# A nanobody against the lysine N-acyltransferase MbtK

The surface covered on MbtK, a lysine N-acyltransferase from actinomycetes, comprises the N-terminal strand, an adjacent helix with the loop that follows it, and a helix near the C-terminus. The binder is a nanobody of 112 residues. Every structure and binding effect described here comes from computation rather than experiment.

Target sequence: MTVSIRPFDPLKDAELIHPWVTHPKAAFWMMQDATLEDVVREYTGFVAHPHHHVFIGEVDGTPAFLMEKYDPSKLELVGLYDPLPGDVGMHFLVAPTDTPVHGFTRTVITAVMTELFADPATRRVVVEPDVSNKAVHALNEAVGFVPDREIQKPEKKALLSFCTREQFEAAVGDAA

Starting binder: EVQLVESGGGLVQAGGSLRLSCVASGIIVSTRILAWYRQPPGNERDWVATINGDLLIYADSVKGRFTVSRDNAKNTLYLQMNSLEPEDTATYYCWDMKLDIWGQGTLVTVSS

A model of the two together, with the target as the first chain:
């Protein structure tokens, strides 16, 4: 499987991801009622932020996922935990499909984690899925995330979870 | 005692091809997440490609032109570079994610 990752362009890519973020399966992305103009506006703001980065992932030449990374000491988790140097926050969203492939989402999160850890400055990845999103919890554990604690955000109760480079390597090795 | 040694760099004309090798000792390449980086003259080191099992991940700038692979019998990581352009001129490094260890680099110069 060949993956390529490119920077997101809100003016060109908003139309691509609009059906992804409004899809019923993307309820936890919290954009189901967004118009195209809302997506352009929101992602223009995200891309402009110096500590937030948005990417399109392509699998075998086809756009297949959205990847976001951010500095949790500057964004989203400020005041909710004590960040360490080398912490990187992450969100990802897989494009919906009428022809689901078993294990595809696990392959996508594996690619996302591999990309994040390809930066030697990244020591630990931080995620905070909704406590009710059991499928994502299982997926995160499969690639080496360890739950730390529940935290209360304005929009959700989240399961703060961390994955070190060593934990990721071990989890991927076990899967092979 | 772990070492990564790159080779195969040289001077090539635009449109040409080169294959870089990274020979490993002290680790088994088939079990590792390995990457290629490059450092253009006077610039910072840029990520090129990563191999993780059957997962091949490429920077957008090299997609469709470069192919990462490995030969387990030779304990070697490869970077096949096709359709080379002057912008590909750099010192190329291999990197082991787990140990955060780099090779010494091999210079690729692409002339117009």
């Amino acid at each position: 499987m060949t993956v390529s990752i490119r920077p997101f362009d809100p003016l060109k890519d908003a139309e691509l991801i609009h059906p992804w973020v409004t899809h019923p399966k993307a309820a936890f992305w919290m954009m189901q009622d967004a118009t195209l103009e809302d997506v352009v506006r929101e992602y223009t703001g995200f891309v402009a932020h110096p500590h937030h980065h948005v990417f399109i992932g392509e699998v075998d030449g086809t756009p297949a996922f959205l990847m976001e990374k951010y500095d949790p000491s500057k964004l989203e988790l400020v005041g909710l935990y004590d960040p360490l140097p080398g912490d990187v926050g992450m969100h990802f969203l897989v494009a919906p499909t009428d022809t689901p492939v078993h294990g595809f989402t696990r392959t996508v999160i594996t690619a996302v984690m591999t990309e994040l850890f390809a930066d030697p400055a990244t020591r630990r990845v931080v995620v905070e899925p909704d406590v009710s999103n059991k499928a994502v919890h299982a997926l995160n554990e499969a690639v080496g995330f360890v739950p730390d604690r529940e935290i209360q955000k304005p929009e959700k109760k989240a399961l703060l979870s961390f994955c070190t480079r060593e934990q990721f390597e071990a989890a991927v090795g076990d899967a092979a | 005692e772990v070492q990564l040694v790159e080779s195969g760099g040289g001077l090539v004309q635009a449109g040409g091809s080169l294959r870089l090798s990274c020979v490993a000792s002290g680790i088994i390449v088939s079990t590792r997440i390995l990457a290629w980086y490059r450092q253009p003259p006077g610039n910072e080191r840029d990520w090129v490609a990563t191999i993780n099992g059957d997962l091949l991940i490429y920077a957008d700038s090299v997609k469709g032109r470069f192919t990462v692979s490995r030969d387990n019998a030779k304990n070697t990581l490869y970077l096949q570079m096709n359709s080379l352009e002057p912008e590909d001129t750099a010192t190329y490094y291999c990197w082991d994610m787990k140990l955060d260890i780099w090779g010494q680099g091999t210079l690729v110069t692409v002339s117009s």

Numbering is sequential along each chain, not by an antibody scheme. Each step alters the running best, initially the starting binder, and is compared with it.

## 1. Positions 55 and 56

The binder's CDR2 loop receives arginine in place of Leu55 and serine in place of Leu56. Leu55 rests against target Val3, Thr110 and Ala111, while Leu56 forms backbone hydrogen bonds with target Met1 and Val3.

The variant is predicted to engage the target far less strongly than the running best does, and is dropped. It has no reliable pose. A charge on that largely nonpolar patch is a plausible cause, though this step cannot separate the replacements.

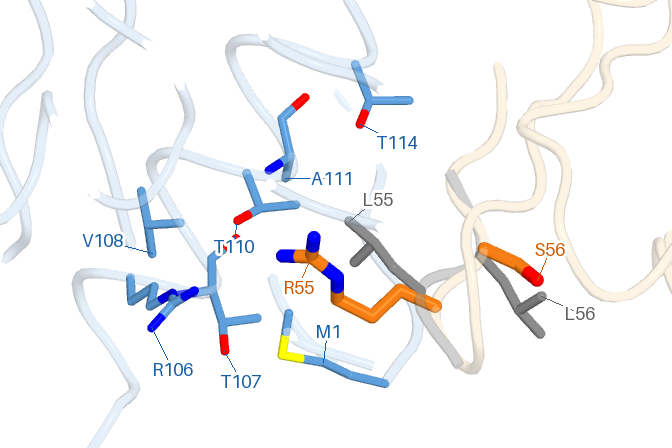
Arginine for Leu55 and serine for Leu56, overlaid on the earlier pose near target Met1, Thr110 and Ala111, with old side chains gray, new ones orange and target residues blue. Here and below, any dashes link polar atoms that lie close in one sampled model; a bond that most other predictions lack is treated as absent in the text.

## 2. Position 33

CDR1 takes leucine in place of Ile33, which lies against Phe168 and Glu169 in the target's C-terminal helix.

For predicted binding, the replacement is very harmful, and isoleucine stays. No dependable pose emerges. The isomers differ in branching, so shape may matter, either at the interface or within the nanobody.

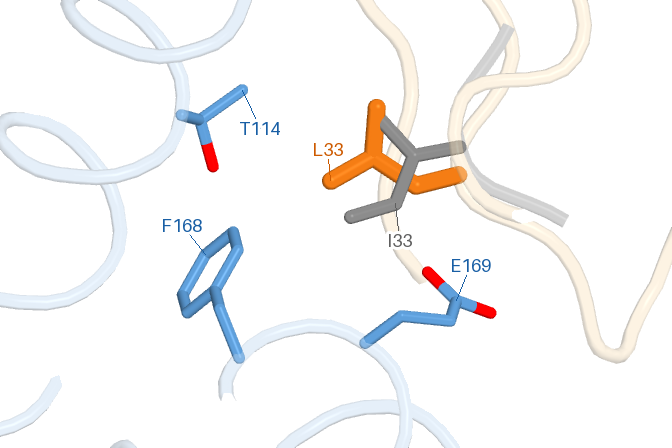
Leucine for Ile33, beside target Thr114, Phe168 and Glu169.

## 3. Positions 50 and 58

CDR2 takes isoleucine in place of Thr50 and alanine in place of Tyr58. Thr50 contacts target Thr114; Tyr58 leans on target Thr2 and pairs its backbone with Val3.

From what the model says, the pair likely enhances binding, and the variant becomes the running best. Ile50 reaches target Ala118 as well as Thr114, and Ala58 keeps the backbone pairing. Elsewhere, binder Trp47 gains contact with Ala118 and Leu56 with Thr2, while Asp54 loses its backbone bond to Met1 and Ile57 its contact with Val3. Better nonpolar coverage of the helix may account for the gain, but neither replacement is tested alone here.

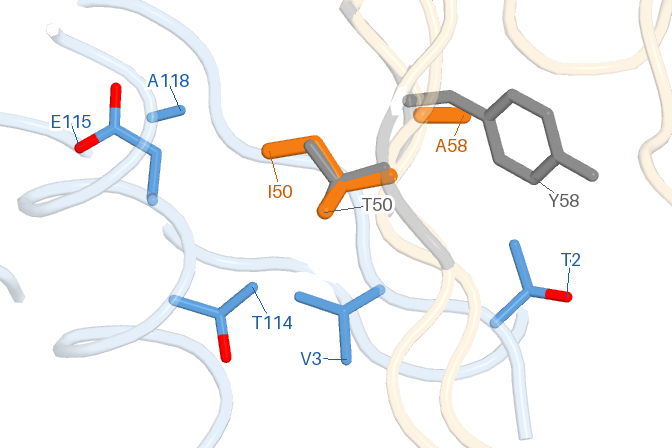
Isoleucine for Thr50 and alanine for Tyr58, with target Thr2, Val3, Thr114 and Ala118.

## 4. Positions 50 and 54

The binder has tyrosine in place of Ile50, which contacts target Thr114 and Ala118, and leucine in place of Asp54, which only grazes target Met1.

With these replacements, the binder is expected to bind much less avidly, so neither is kept. Its placement becomes uncertain. The ring could crowd the helix, or losing aspartate could unsettle the CDR2 turn.

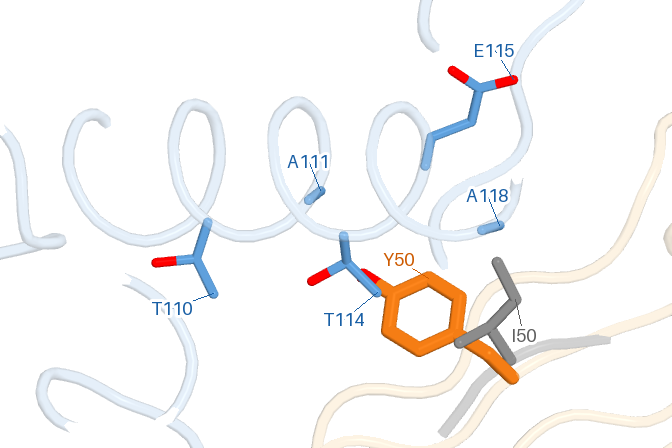
Tyrosine for Ile50, overlaid on the earlier pose near target Thr114, Glu115 and Ala118.

## 5. Positions 56 and 58

This step puts glycine in place of Leu56 and serine in place of Ala58. Both old residues pair their backbones with the target's N-terminal strand, and Leu56 also touches Thr2.

The variant is expected to engage the target far less strongly than the running best does, and is set aside. No convincing pose is found. Glycine's flexibility may loosen the paired segment, although serine could share responsibility.

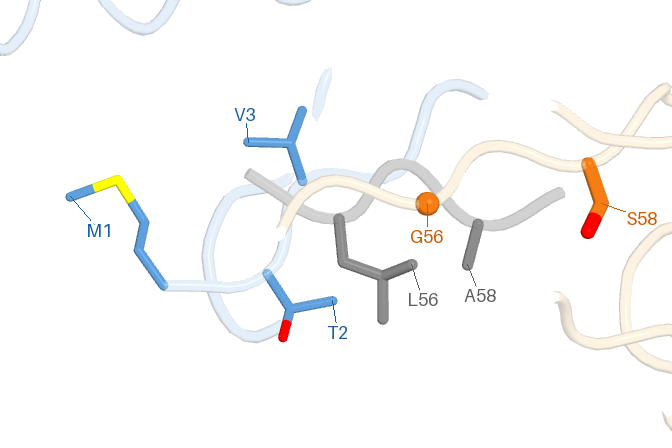
Glycine for Leu56 and serine for Ala58, alongside target Met1, Thr2 and Val3.

## 6. Position 55

The binder carries tryptophan in place of Leu55, the residue lodged against target Val3, Thr110 and Ala111.

For modelled binding, tryptophan is severely harmful, and leucine remains. The indole meets target Met1 and Thr107 instead. Binder Trp47, Leu56 and Met97 also lose contacts with Ala118, Thr2 and Glu169, respectively. The ring seems too large for the niche between strand and helix.

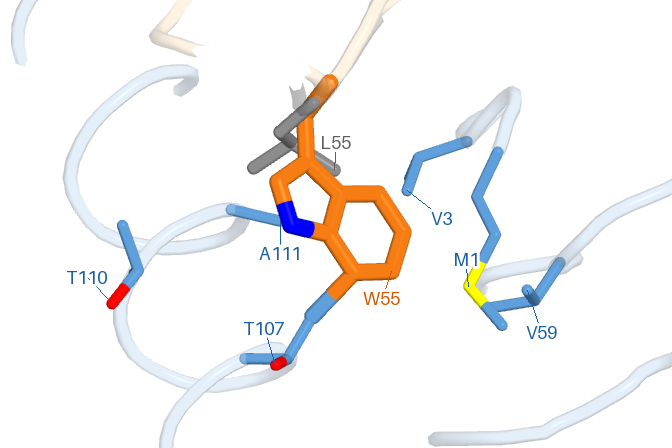
Tryptophan for Leu55, among target Met1, Val3, Thr107, Thr110 and Ala111.

## 7. Position 58

The replacement is arginine in place of Ala58, whose backbone is hydrogen-bonded to target Val3.

According to the model, arginine likely has little effect on binding, and it is not adopted. It keeps the backbone pairing and reaches target Thr2. Binder Asp54 regains its bond to Met1, while Met97 loses contact with Glu169. The position appears open enough to accept a long, charged side chain.

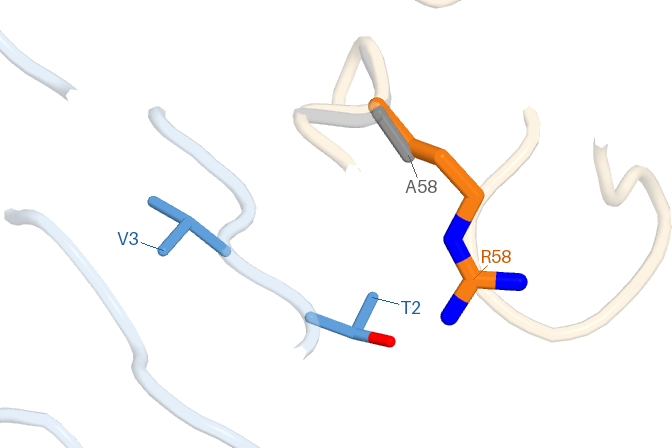
Arginine for Ala58, next to target Thr2 and Val3.

## 8. Position 58

Here the binder has glutamate in place of Ala58, again at the backbone pairing with target Val3.

With glutamate, the binder is predicted to bind much as before, leaving the running best unchanged. Glu58 of the binder retains the pairing and touches target Thr2, and the Asp54 bond to Met1 returns. Since opposite charges fare alike, electrostatics probably matter little here.

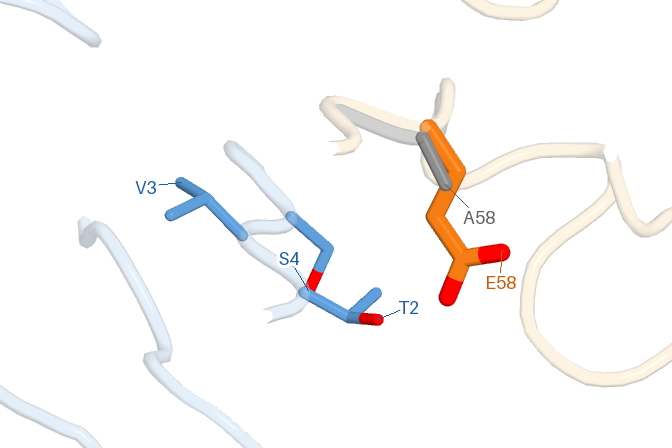
Glutamate for Ala58, next to target Thr2, Val3 and Ser4.

## 9. Position 100

CDR3 takes glycine in place of Asp100, which merely brushes target Pro120.

The glycine variant is predicted to engage the target less strongly than the running best does, and is discarded. Gly100 makes no persistent contact. So faint a lost contact hardly explains the decline; a more flexible CDR3 might.

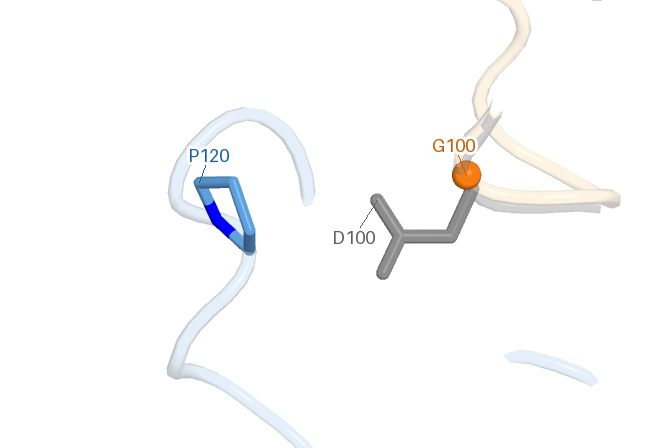
Glycine for Asp100, near target Pro120.

## 10. Positions 31 and 55

The binder receives valine in place of Thr31, a CDR1 residue skimming target Gly173 and Asp174, and phenylalanine in place of Leu55, which contacts target Val3, Thr110 and Ala111.

For computed binding, the combination is very harmful and is not retained. Val31 stays peripheral, now also grazing Ala176. Phe55 keeps Thr110 and Ala111 but trades Val3 for Met1, and binder Leu56 and Met97 lose Thr2 and Glu169, respectively. The resemblance to tryptophan suggests a poorly fitting ring, without excluding an effect of valine.

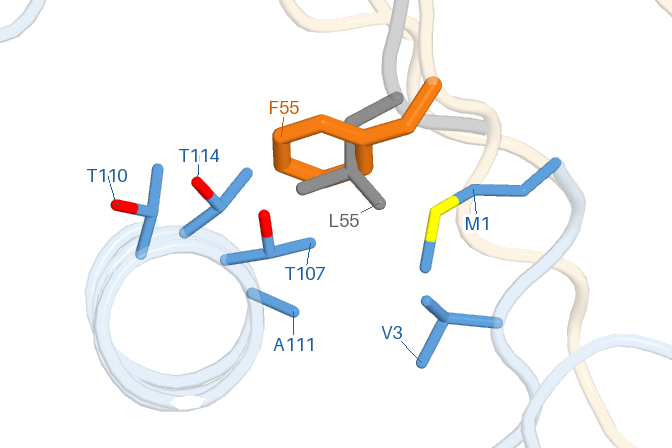
Phenylalanine for Leu55, among target Met1, Val3, Thr110 and Ala111.

## 11. Position 56

This step puts tryptophan in place of Leu56, which touches target Thr2 and pairs its backbone with Met1 and Val3.

From what the model says, tryptophan likely diminishes binding greatly, so leucine stays. The variant cannot be placed with confidence. Its bulk may interfere with the close approach that strand pairing requires.

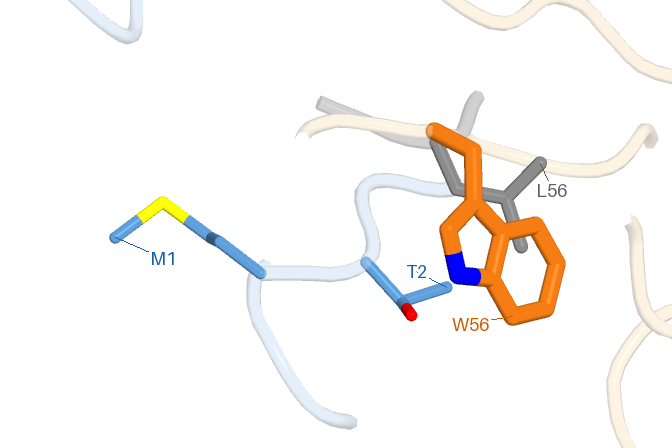
Tryptophan for Leu56, overlaid on the earlier pose by target Met1 and Thr2.

## 12. Position 58

The binder has tyrosine in place of Ala58, restoring the starting residue where the backbone pairs with target Val3.

With tyrosine, the binder is predicted to bind more avidly, and this variant becomes the running best. Tyr58 lies against target Thr2 and extends the backbone pairing to Ile5. Binder Asp54 recovers its bond to Met1, while Leu56 gives up Thr2. Arginine and glutamate also reach Thr2 and restore that bond without benefit, so the longer pairing or the ring itself is the likelier advantage.

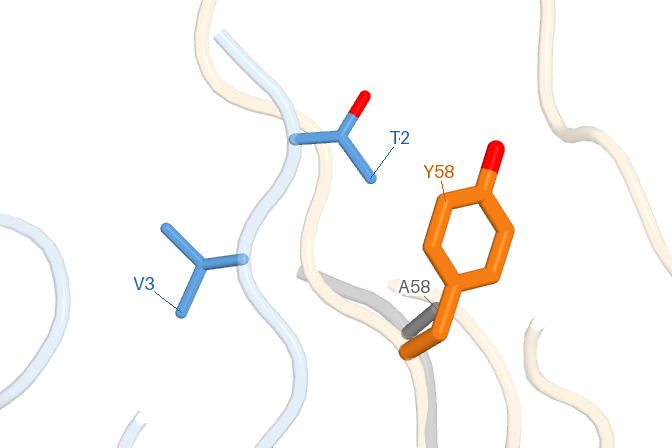
Tyrosine for Ala58, beside target Thr2 and Val3.

## 13. Position 95

CDR3 takes phenylalanine in place of Trp95, which covers target Ala118 and Pro120 where the helix gives way to a loop.

The variant is expected to engage the target far less strongly than the running best does, and is dropped. Phe95 holds no lasting contact. Binder Met97 picks up Ala118, but Tyr58 loses its pairing with Ile5. The smaller ring apparently cannot span the same distance.

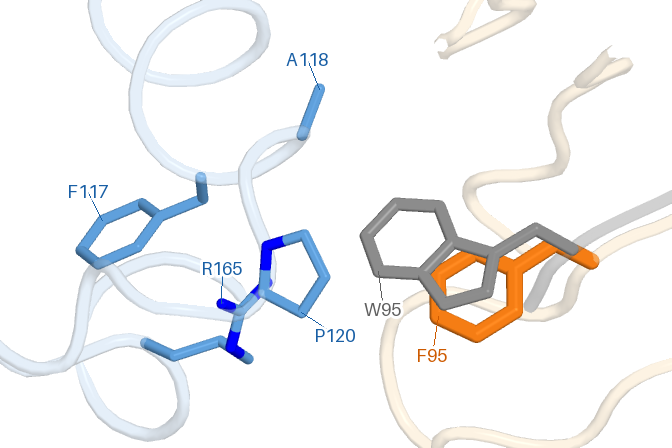
Phenylalanine for Trp95, with target Phe117, Ala118, Pro120 and Arg165.

## 14. Position 57

CDR2 carries valine in place of Ile57, which in the running best sits against target Val3, Ala111 and Thr114.

For predicted binding, valine is harmful, and isoleucine is kept. Val57 only skims Val3, Ile5 and Thr114, although binder Ile33 gains contact with Phe168. Removing one carbon probably leaves a gap between the target's strand and helix.

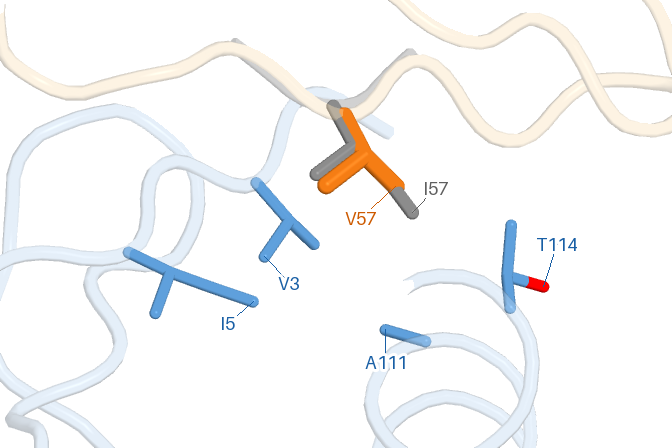
Valine for Ile57, among target Val3, Ile5, Ala111 and Thr114.

## 15. Position 55

The replacement is histidine in place of Leu55, the neighbour of target Val3, Thr110 and Ala111.

By the model's account, histidine likely diminishes binding sharply, and it is not adopted. No trustworthy pose results. Together with the other variants here, this suggests a preference for a flexible aliphatic side chain over a ring or a polar group.

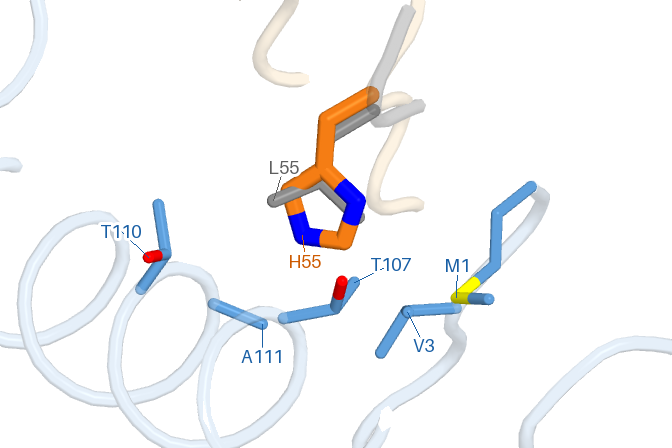
Histidine for Leu55, overlaid on the earlier pose among target Val3, Thr110 and Ala111.

## 16. Positions 56 and 98

The binder takes serine in place of Leu56 and glycine in place of Lys98. Leu56 pairs its backbone with target Met1 and Val3; Lys98, in CDR3, contacts target Glu169 and forms a backbone hydrogen bond with it.

With both replacements, the binder is expected to bind about as before, and the running best stands. Ser56 preserves the pairing, Gly98 only brushes Arg165 and Glu169, and binder Ile33 gains contact with Phe168. Neither old side chain seems essential, unless their effects offset. Tolerance of serine here also points to arginine as the likelier problem in step 1.

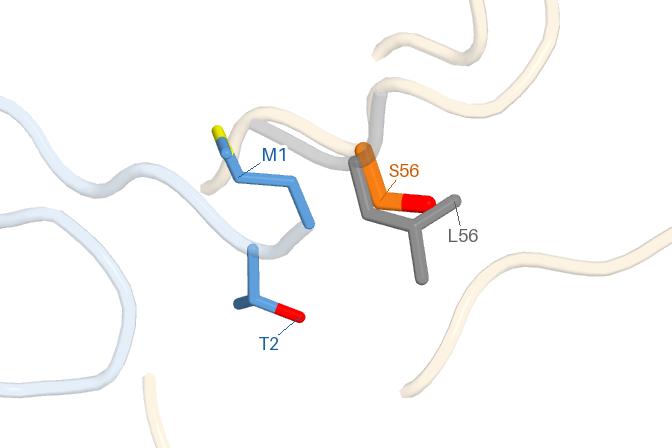
Serine for Leu56, beside target Met1 and Thr2.

## 17. Position 97

CDR3 has glutamine in place of Met97, which rests on target Phe117.

The glutamine variant is predicted to engage the target far less strongly than the running best does, and is discarded. Gln97 still meets Phe117 and adds Arg165, so lost contact is not the explanation. Burying a polar amide against the aromatic ring may be the cost.

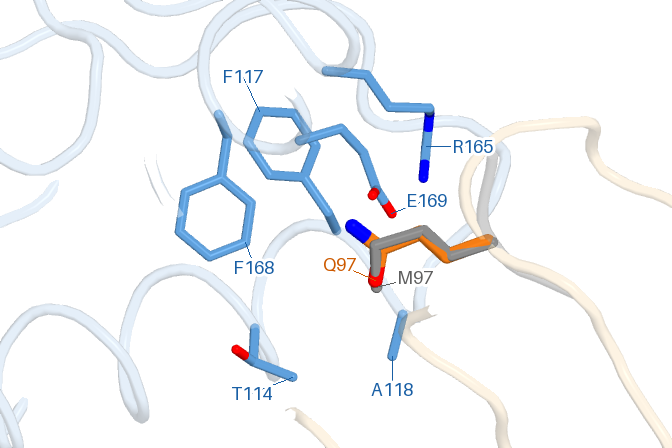
Glutamine for Met97, with target Phe117, Ala118, Arg165 and Glu169.

## What MbtK asks of a binder

The best design overall is the one from step 12: EVQLVESGGGLVQAGGSLRLSCVASGIIVSTRILAWYRQPPGNERDWVAIINGDLLIYADSVKGRFTVSRDNAKNTLYLQMNSLEPEDTATYYCWDMKLDIWGQGTLVTVSS

It has a confidently modelled interface and is predicted to bind far better than the starting binder. The only net difference is isoleucine in place of Thr50, which isolates that replacement as the source of the gain.

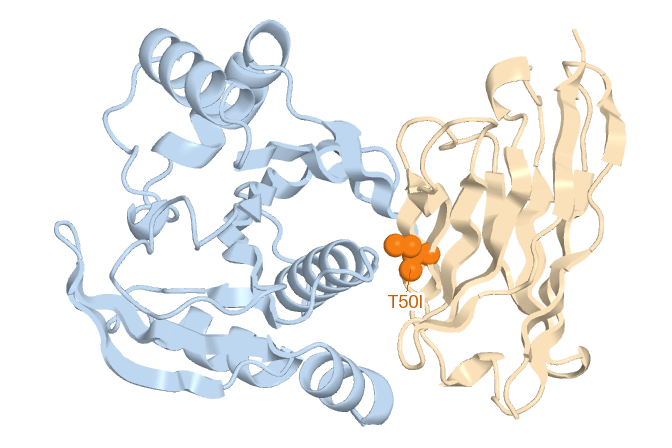
The final complex, with the target pale blue, the binder pale orange and the side chain that differs from the start as orange spheres.

The predictions favor a CDR2 whose backbone pairs with the target's N-terminal strand from Met1 to Ile5, with tyrosine the best residue tried at binder position 58. They also favor closely fitted aliphatic side chains: Leu55 and Ile57 between target Val3 and the helix, and Ile50 against Thr114. In CDR3, the broad ring of Trp95 suits target Ala118 and Pro120, and nonpolar Met97 suits Phe117.

Around this core, binder Tyr37 hydrogen-bonds to the backbone of target Ala118, Asn52 hydrogen-bonds to Thr114, Trp47 covers Glu115 and Ala118, and Lys63 forms a salt bridge with target Glu58. No step tests these positions.

Binder positions 56 and 98 appear to allow some change, and position 58 tolerates either charge. The predictions disfavor rings and probably charge at 55, tryptophan and possibly glycine at 56, smaller side chains at 57 and 95, an amide at 97, leucine at 33 and glycine at 100.